# Shaping an antibody against a Flammeovirga protein

Our target is a muconolactone isomerase domain-containing protein from Flammeovirga, or possibly one domain of it. The site is a loop running into a strand, flanked by helices, with many acidic side chains among hydrophobic ones.

Here is the target: MKFIVEIILPEVLDQELIDLLPSQYQEIGEMMNEGIISSFMLSDNAQRAWITIDATSEEEVDNILAAFKLYDFVDMKIMELSIAEMASPTVPTFSLN

And here is our starting antibody Fv: VH: EVQLQQSGAELVRPGALVKLSCKASGFTRSPRSFHWVKQRPEQGLEWIGWIIPKTGKTIYDPRFRGKASITADTSSNTAYLQLSSLTSEDAAVYYCATRVGGRRFLLEYWGQGTTLTVSA VL: DIQMTQSPSSLFASLGGKVTITCKASQDIDDLLAWFQHKPGKGPRLLIHYADRLEPGIPSRFSGSGSGRDYSFSISNLEPEDIATYYCLQHYNGPTFGGGTKLEIK

Predicted structure:
């Protein structure tokens, strides 16, 4: 099953939370390379982020999220998805005559 | 079974200090946070603050800064609420609570409450 | 901070009936709203989170709805065990509670 997680940062970020952001971003990248996280999206104002996770239950998703450096500083809304498709890169084939 | 067992009722004098406790049991993982909530008759529920036991980090509602001090003992899965310079305004039922999942302020499991009485 | 205005403050209802309680937030809270049942001598019991998601083990006669700033909670087919005080809680930031609704059944 696929889940989307909406991560909601506080309106006012204290310095401790700001200091965690670079390492959290690196950790998300590592989880994407490992296939744990299938996508990552960040809002223009950086107050919302979305990730998708393949898991068997919401409890499994929460266990994965519990390893996040931000886990105790943000709110995370978990929703199961019935449909989740990503556009694949299309490589057009051009031939010049 | 998931349980939060709070310490018994307290009767204290004005100006005194009291320390209330909340022990967690039955959790598959130690609680990641403890919250404290105050309830006075006719005034509803007021969030006092929380602690992350692993780091000792606390956050308090501004109305309780200087009044409340929250600590935790990870080895016993116990959180504490210390209230200082007690007045009649501090007489209340105090609850502890924990969160579940990624909702740091969702108070899912609650203790039974501890009644604090401040005598004249 | 976010103020929660809960109404009504008390209700009388008949067994088997239906009641509805509302909470209004002073700002948009992104559905981060929960409903609790509180009986004397016990800690509050979580019934609903994310505005409309029933907790495991809670009867389906309890329901929640709403979005943005305006939220509702309903109990249908009222039973004697439903006599309690009910609270909403926003958990968008430092949590705040509604003033509570005392439900009595005639």
């Amino acid at each position: 099953m696929k889940f989307i997680v909406e991560i909601i940062l506080p309106e006012v970020l204290d310095q401790e939370l700001i200091d965690l952001l670079p390492s959290q971003y690196q950790e998300i990248g590592e989880m994407m390379n490992e296939g744990i996280i299938s996508s990552f999206m960040l809002s223009d104002n950086a107050q919302r982020a979305w990730i998708t996770i393949d898991a068997t239950s919401e409890e499994e998703v929460d266990n994965i999220l519990a390893a996040f450096k931000l886990y105790d500083f943000v709110d995370m809304k978990i929703m199961e998805l019935s449909i989740a498709e990503m556009a694949s890169p299309t490589v057009p084939t051009f031939s010049l005559n | 079974e998931v349980q939060l067992q709070q310490s018994g009722a307290e009767l204290v004098r004005p100006g005194a200090l009291v320390k209330l406790s909340c022990k967690a049991s039955g959790f598959t993982r130690s609680p990641r946070s403890f919250h404290w909530v105050k309830q006075r008759p006719e005034q509803g529920l007021e969030w006092i603050g929380w602690i992350i036991p692993k780091t000792g980090k606390t956050i308090y509602d501004p109305r309780f800064r200087g009044k409340a001090s929250i600590t935790a003992d990870t080895s016993s899965n116990t959180a504490y609420l210390q209230l200082s310079s007690l007045t009649s305004e501090d007489a209340a039922v105090y609850y502890c609570a924990t969160r579940v999942g990624g909702r740091r302020f969702l108070l899912e499991y609650w203790g039974q409450g501890t009644t604090l009485t401040v005598s004249a | 901070d976010i103020q929660m205005t809960q109404s009504p403050s008390s209700l009388f209802a008949s067994l088997g009936g239906k009641v509805t309680i509302t909470c209004k937030a002073s700002q948009d809270i992104d559905d981060l709203l929960a409903w609790f049942q509180h009986k004397p001598g016990k800690g509050p019991r979580l019934l609903i989170h994310y505005a409309d998601r029933l907790e495991p083990g809670i009867p389906s006669r309890f329901s929640g709805s709403g979005s943005g700033r305006d939220y509702s909670f309903s109990i249908s087919n009222l039973e004697p065990e439903d006599i309690a005080t009910y609270y909403c809680l926003q958990h968008y930031n430092g949590p705040t509670f509604g003033g509570g609704t005392k439900l009595e059944i005639k």

Antibody residues carry HC or LC, for heavy or light chain, and unlabelled residues are the target's. Numbering is sequential along each chain. All the structures and binding changes we discuss are computed, with nothing measured at the bench. Each step starts from the reference, our best design so far, and only improvements carry forward.

## Step 1: HC R103→I and LC Y50→L/R53→W

We begin with HC R103, which grazes D75 and M76. LC Y50 rests against K77 and hydrogen-bonds to the M76 backbone, while LC R53 bonds to the I78 backbone.

These hydrophobic replacements seem not to matter for predicted binding, so the reference stands. HC I103 stays peripheral, LC L50 keeps the K77 contact, and the backbone bonds vanish, suggesting they are dispensable here.

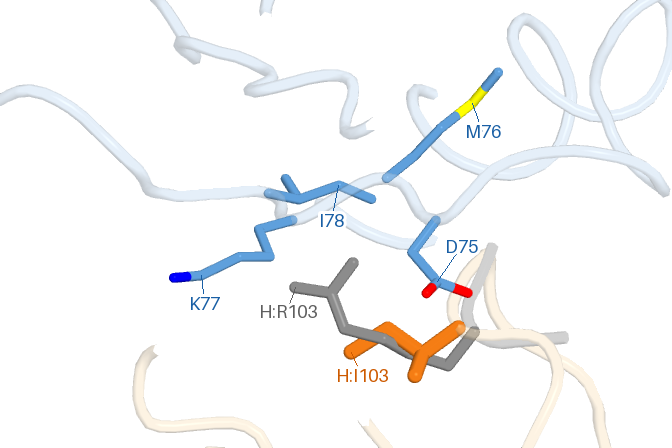
HC R103→I beside target D75 through I78, with the old side chain gray, the new one orange and target residues blue. In every panel, a dashed line is a polar contact in that particular model; the discussion ignores those that don't recur across predictions.

## Step 2: HC I52→L/R103→F and LC L32→M

We return to the loosely engaged HC R103, along with HC I52, lying against D72, and LC L32, against D75.

The outcome is a large gain in predicted binding, and a new reference. HC F103 settles onto D75 and K77, LC M32 additionally reaches I8, and HC L52 stays on D72. Better packing along the strand is a plausible reason, though we can't credit any one change.

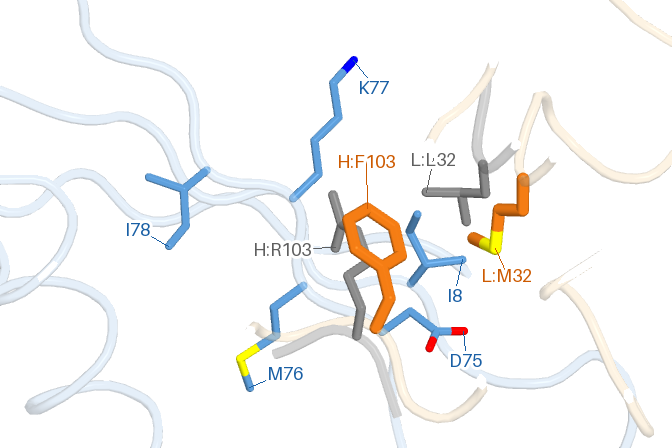
HC R103→F and LC L32→M near target I8, D75 and K77.

## Step 3: HC V100→R and LC Y92→R

HC V100 just brushes D62 and Y71, while LC Y92 leans on E11 and hydrogen-bonds to it.

So here's the deal with these arginines: the variant is predicted to bind better, and becomes the reference. Yet HC R100 only skims E58, and LC R92 only skims E11 and D75. Direct contacts don't explain the gain; longer-range attraction to an acidic surface might.

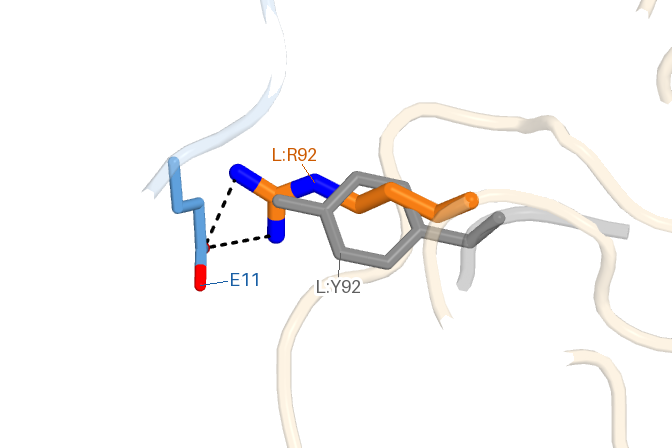
LC Y92→R beside target E11.

## Step 4: HC G101→Y/R104→G and LC R92→L

LC R92 is peripheral, but HC G101 bonds to Y71 through its backbone. HC R104 lies along D72, F73 and V74, hydrogen-bonds to the F73 backbone and forms a salt bridge with D75.

This combination seems to hurt predicted binding badly, leaving no reliable placement for the antibody. Glycine presumably can't replace the arginine's grip, and tyrosine may crowd the loop.

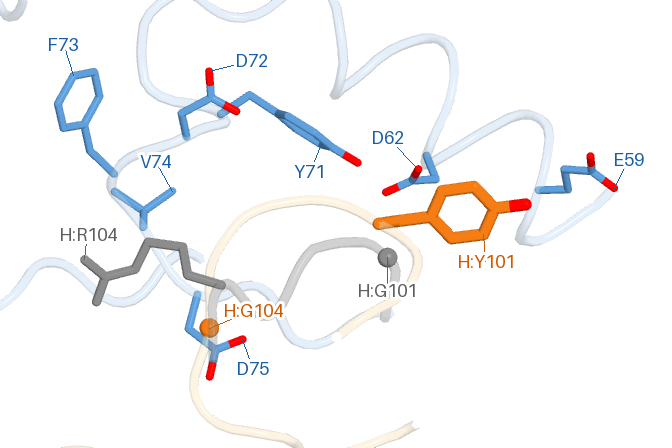
HC G101→Y/R104→G near target D62 and Y71 through D75.

## Step 5: HC G102→E and LC R53→H

HC G102 pairs backbone to backbone with M76. LC R53 bonds to the I78 backbone, close to the positive K77.

The outcome is a large loss of predicted binding. HC E102 keeps the pairing but brings negative charge beside E58 and D62, while LC H53 loses steady contact. Repulsion and the missing bond probably both contribute.

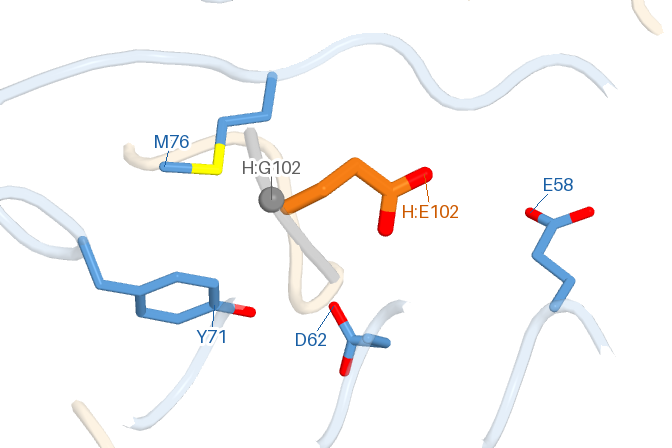
HC G102→E among target E58, D62, Y71 and M76.

## Step 6: HC L52→F/R99→P and LC N93→S

Now consider HC R99, which lies against Y71, bonds to its backbone and forms a salt bridge with D72. HC L52 also touches D72, and LC N93 grazes E11.

Here's the deal with this variant: it is expected to bind much worse. HC F52 still meets D72, but HC P99 and LC S93 hold nothing steadily. The lost arginine is my main suspect, and proline may also distort the loop.

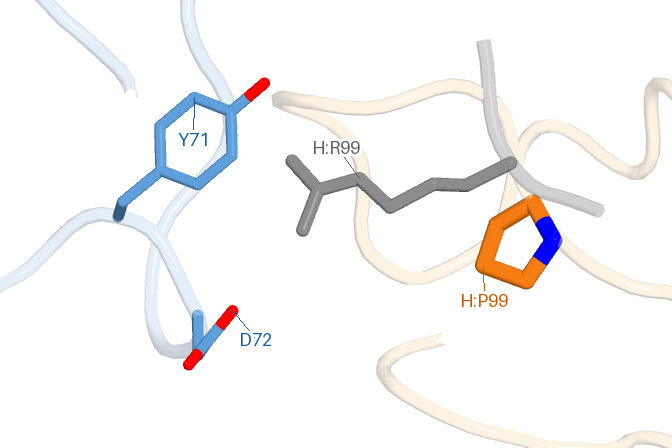
HC R99→P beside target Y71 and D72.

## Step 7: HC R32→E/K57→F/F103→V

HC R32 pairs with D72, touches Y71 and bonds to the A66 backbone. HC K57 forms a salt bridge with E16, and HC F103 covers D75 and K77.

These changes seem to weaken predicted binding greatly. HC E32 faces D72 with a like charge, HC F57 trades the salt bridge for packing against E16 and F73, and HC V103 hardly reaches the strand. Both charge matching and fit likely suffer.

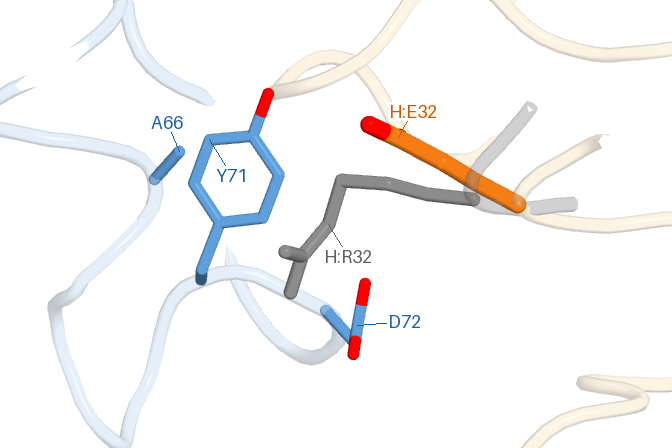
HC R32→E near target A66, Y71 and D72.

## Step 8: HC R99→A/G102→R and LC M32→K

In the reference, HC R99 holds Y71 and D72, HC G102 pairs with M76, and LC M32 rests on D75.

The outcome is a steep drop in computed binding, with no trustworthy complex to inspect. Adding positive charge elsewhere apparently can't make up for what these residues supply.

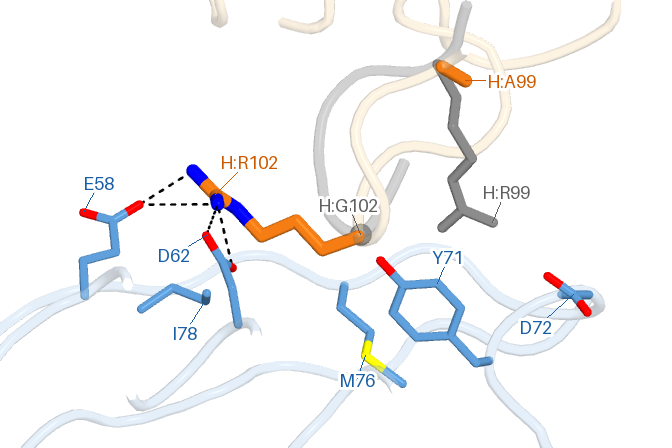
HC R99→A/G102→R near target E58, D62, Y71, D72 and M76.

## Step 9: LC Y50→N/H91→Y

Over on the light chain, LC Y50 lies against K77, and LC H91 lightly touches D75.

So how does this variant do? It is predicted to bind better, and becomes our reference. Neither new side chain makes much contact, but LC D30 gains a salt bridge and a backbone hydrogen bond to K77, and the HC G102 backbone bonds to Y71 again. The benefit may be indirect, with neighbours settling into better positions.

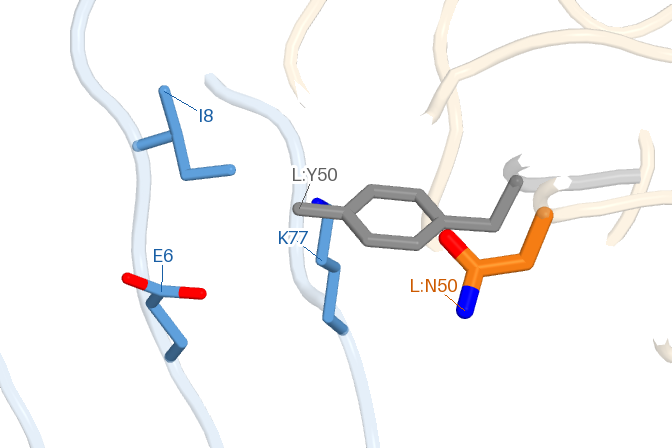
LC Y50→N near target E6, I8 and K77.

## Step 10: HC R29→Y/G102→R and LC M32→K

HC R29 brushes N63 and A66. The HC G102 backbone now bonds to D62, Y71 and M76, and LC M32 sits against D75 and K77.

This set seems to hurt modelled binding severely. HC R102 forms attractive salt bridges with E58 and D62, but HC Y29 and LC K32 have no steady partners, and HC F103 comes off M76 and K77. The lost packing may outweigh the new bridges.

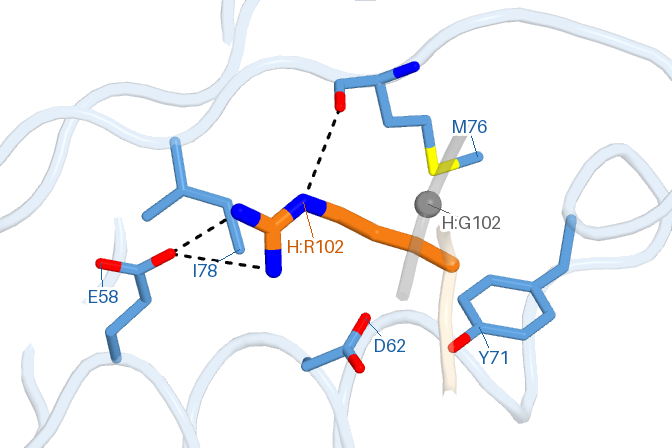
HC G102→R among target E58, D62, Y71, M76 and I78.

## Step 11: HC K57→D/R104→K

Both original residues make salt bridges: HC K57 with E16, and HC R104 with D75.

The outcome is a major loss of predicted binding. HC D57 puts acid beside acid. HC K104 preserves the packing and hydrogen bonds but loses the D75 bridge, perhaps because lysine lacks arginine's reach and broad charged tip. Either change could be responsible.

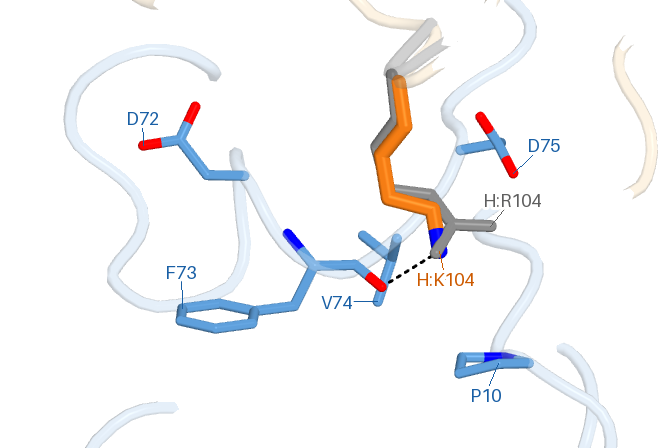
HC R104→K near target P10 and D72 through D75.

## Step 12: HC R99→F/R104→H

Here rings replace the arginines that together hold the stretch from Y71 to D75.

Here's the deal: the variant is predicted to bind far worse, and no dependable binding arrangement emerges. Rings can offer packing, but probably can't reproduce the charge pairing with D72 and D75.

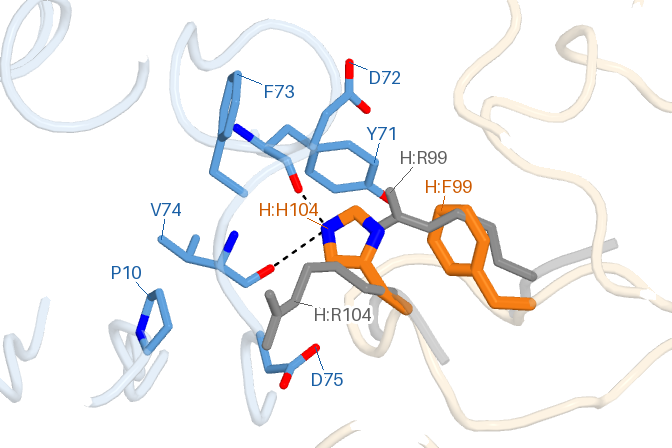
HC R99→F/R104→H near target Y71 through D75.

## Step 13: HC F103→Y and LC M32→R

HC F103 rests against M76 and K77, and LC M32 against D75 and K77.

The pair seems to damage predicted binding heavily. HC Y103 adds a bond to the I78 backbone, while LC R53 loses its own. LC R32 bridges to E6 and D75 but presses against the positive K77, whose salt bridge with LC D30 disappears. The new polar groups may be displacing useful partners.

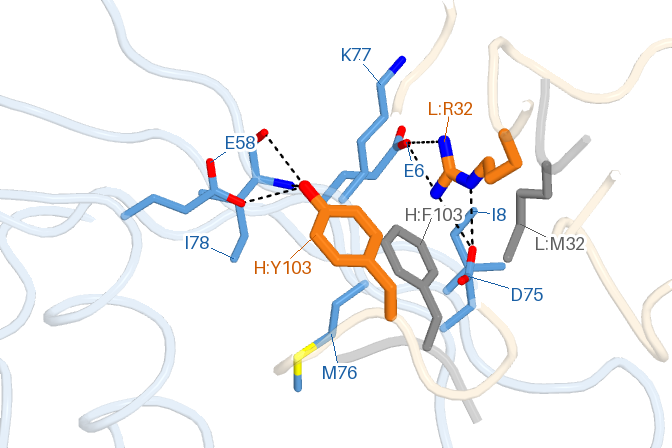
HC F103→Y and LC M32→R near target E6, D75, K77 and I78.

## Step 14: HC G102→R/F103→R

HC G102 offers its backbone to D62, Y71 and M76, and next door HC F103 covers M76 and K77.

The outcome is a large fall in expected binding. HC R102 again bridges to E58 and D62, but HC R103 merely skims the strand. Extra charge seems a poor substitute for the fit of glycine and phenylalanine.

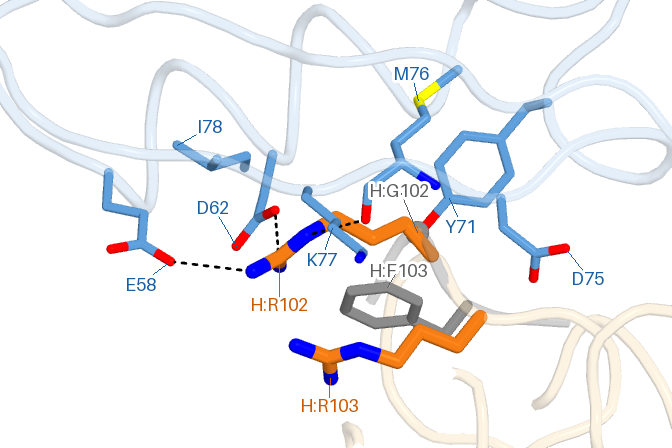
HC G102→R/F103→R near target E58, D62, M76 and K77.

## Step 15: HC R29→H/L52→V

HC R29 has only glancing contact with N63 and A66, while HC L52 leans on D72.

So what about this variant? It is predicted to bind about the same, and we keep the reference. HC H29 makes no lasting contact, and HC V52 still meets D72, now joined by HC W50. Both positions appear to have some latitude.

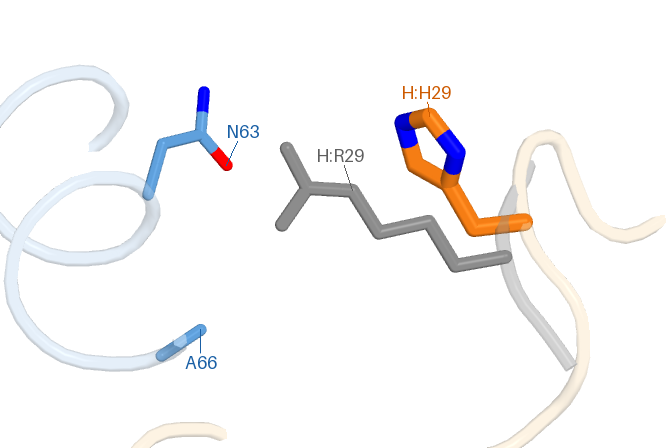
HC R29→H beside target N63 and A66.

## Step 16: HC R99→A and LC N50→Y/R92→Y

HC R99 grips Y71 and D72, LC N50 grazes K77, and LC R92 sits near the similarly charged R48.

These changes seem to cost a great deal of predicted binding. LC Y50 regains K77 and LC Y92 brushes R48 and D75, but HC A99 disengages, and nearby backbone bonds to Y71 and D62 go. That suggests the arginine supports its loop, although restoring the tyrosines may also undo earlier gains.

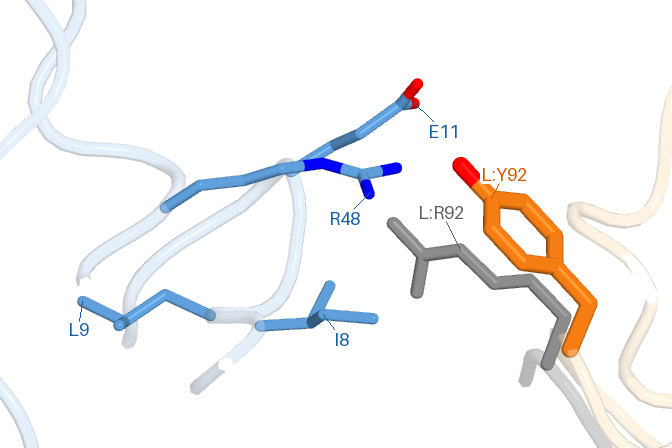
LC R92→Y near target I8, L9, E11 and R48.

## Step 17: HC G101→H/G102→M and LC M32→E

Both glycines bond to Y71 through their backbones, with HC G102 also engaging D62 and M76. LC M32 touches D75 and K77.

The outcome is a loss of predicted binding. HC H101 bonds to D62, and HC M102 nestles among L65, Y71, M76 and I78. However, LC E32 puts negative charge against D75, and HC R99 and HC R104 lose their bonds to the target backbone. Repulsion and a shifted loop may outweigh the added packing.

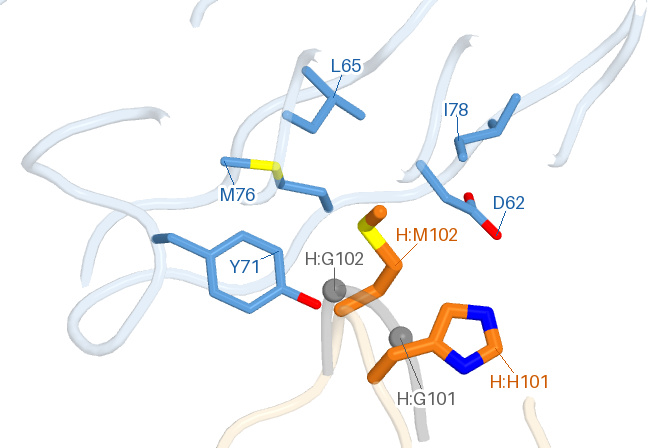
HC G101→H/G102→M among target D62, L65, Y71, M76 and I78.

## Step 18: HC R104→N and LC R53→Y

HC R104 spans D72 through D75, while LC R53 now pairs with E58 as well as bonding to the I78 backbone.

Here's the deal with this pair: predicted binding is far worse, and the antibody can't be placed with confidence. Short, neutral asparagine likely can't do the arginine's job, though the light-chain change may share the blame.

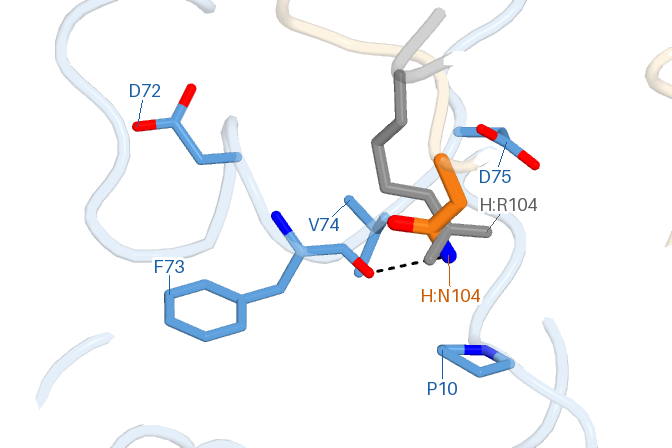
HC R104→N near target P10 and D72 through D75.

## What this target wants

Our best design comes from step 9 and is predicted to bind far better than the start, with a confidently modelled interface. It carries HC I52→L/V100→R/R103→F and LC L32→M/Y50→N/H91→Y/Y92→R.

Here is its sequence: VH: EVQLQQSGAELVRPGALVKLSCKASGFTRSPRSFHWVKQRPEQGLEWIGWILPKTGKTIYDPRFRGKASITADTSSNTAYLQLSSLTSEDAAVYYCATRRGGFRFLLEYWGQGTTLTVSA VL: DIQMTQSPSSLFASLGGKVTITCKASQDIDDMLAWFQHKPGKGPRLLIHNADRLEPGIPSRFSGSGSGRDYSFSISNLEPEDIATYYCLQYRNGPTFGGGTKLEIK

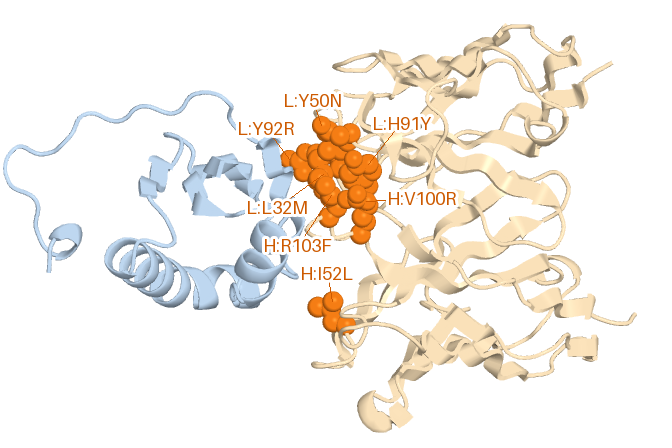
The whole final complex, with the target pale blue, the antibody pale orange and side chains that differ from the start as orange spheres.

The predictions favor positive charges with specific partners: HC R32 and HC R99 at Y71 and D72, HC R104 reaching D75, and HC K57 at E16. On the light chain, LC R53 meets E58, while the acidic LC D30 answers R48 and K77.

They also favor glycines at HC 101 and HC 102, where the backbone does the bonding, and nonpolar packing from HC F103 and LC M32 along the strand. HC 29 and HC 52 look more forgiving.

Because the changes come in groups, these preferences remain inferences. Still, the predictions argue against replacing the central arginines, enlarging the glycines, charging LC 32 or placing acid beside acid. They favor preserving the fit along Y71 to K77 over adding salt bridges at its expense.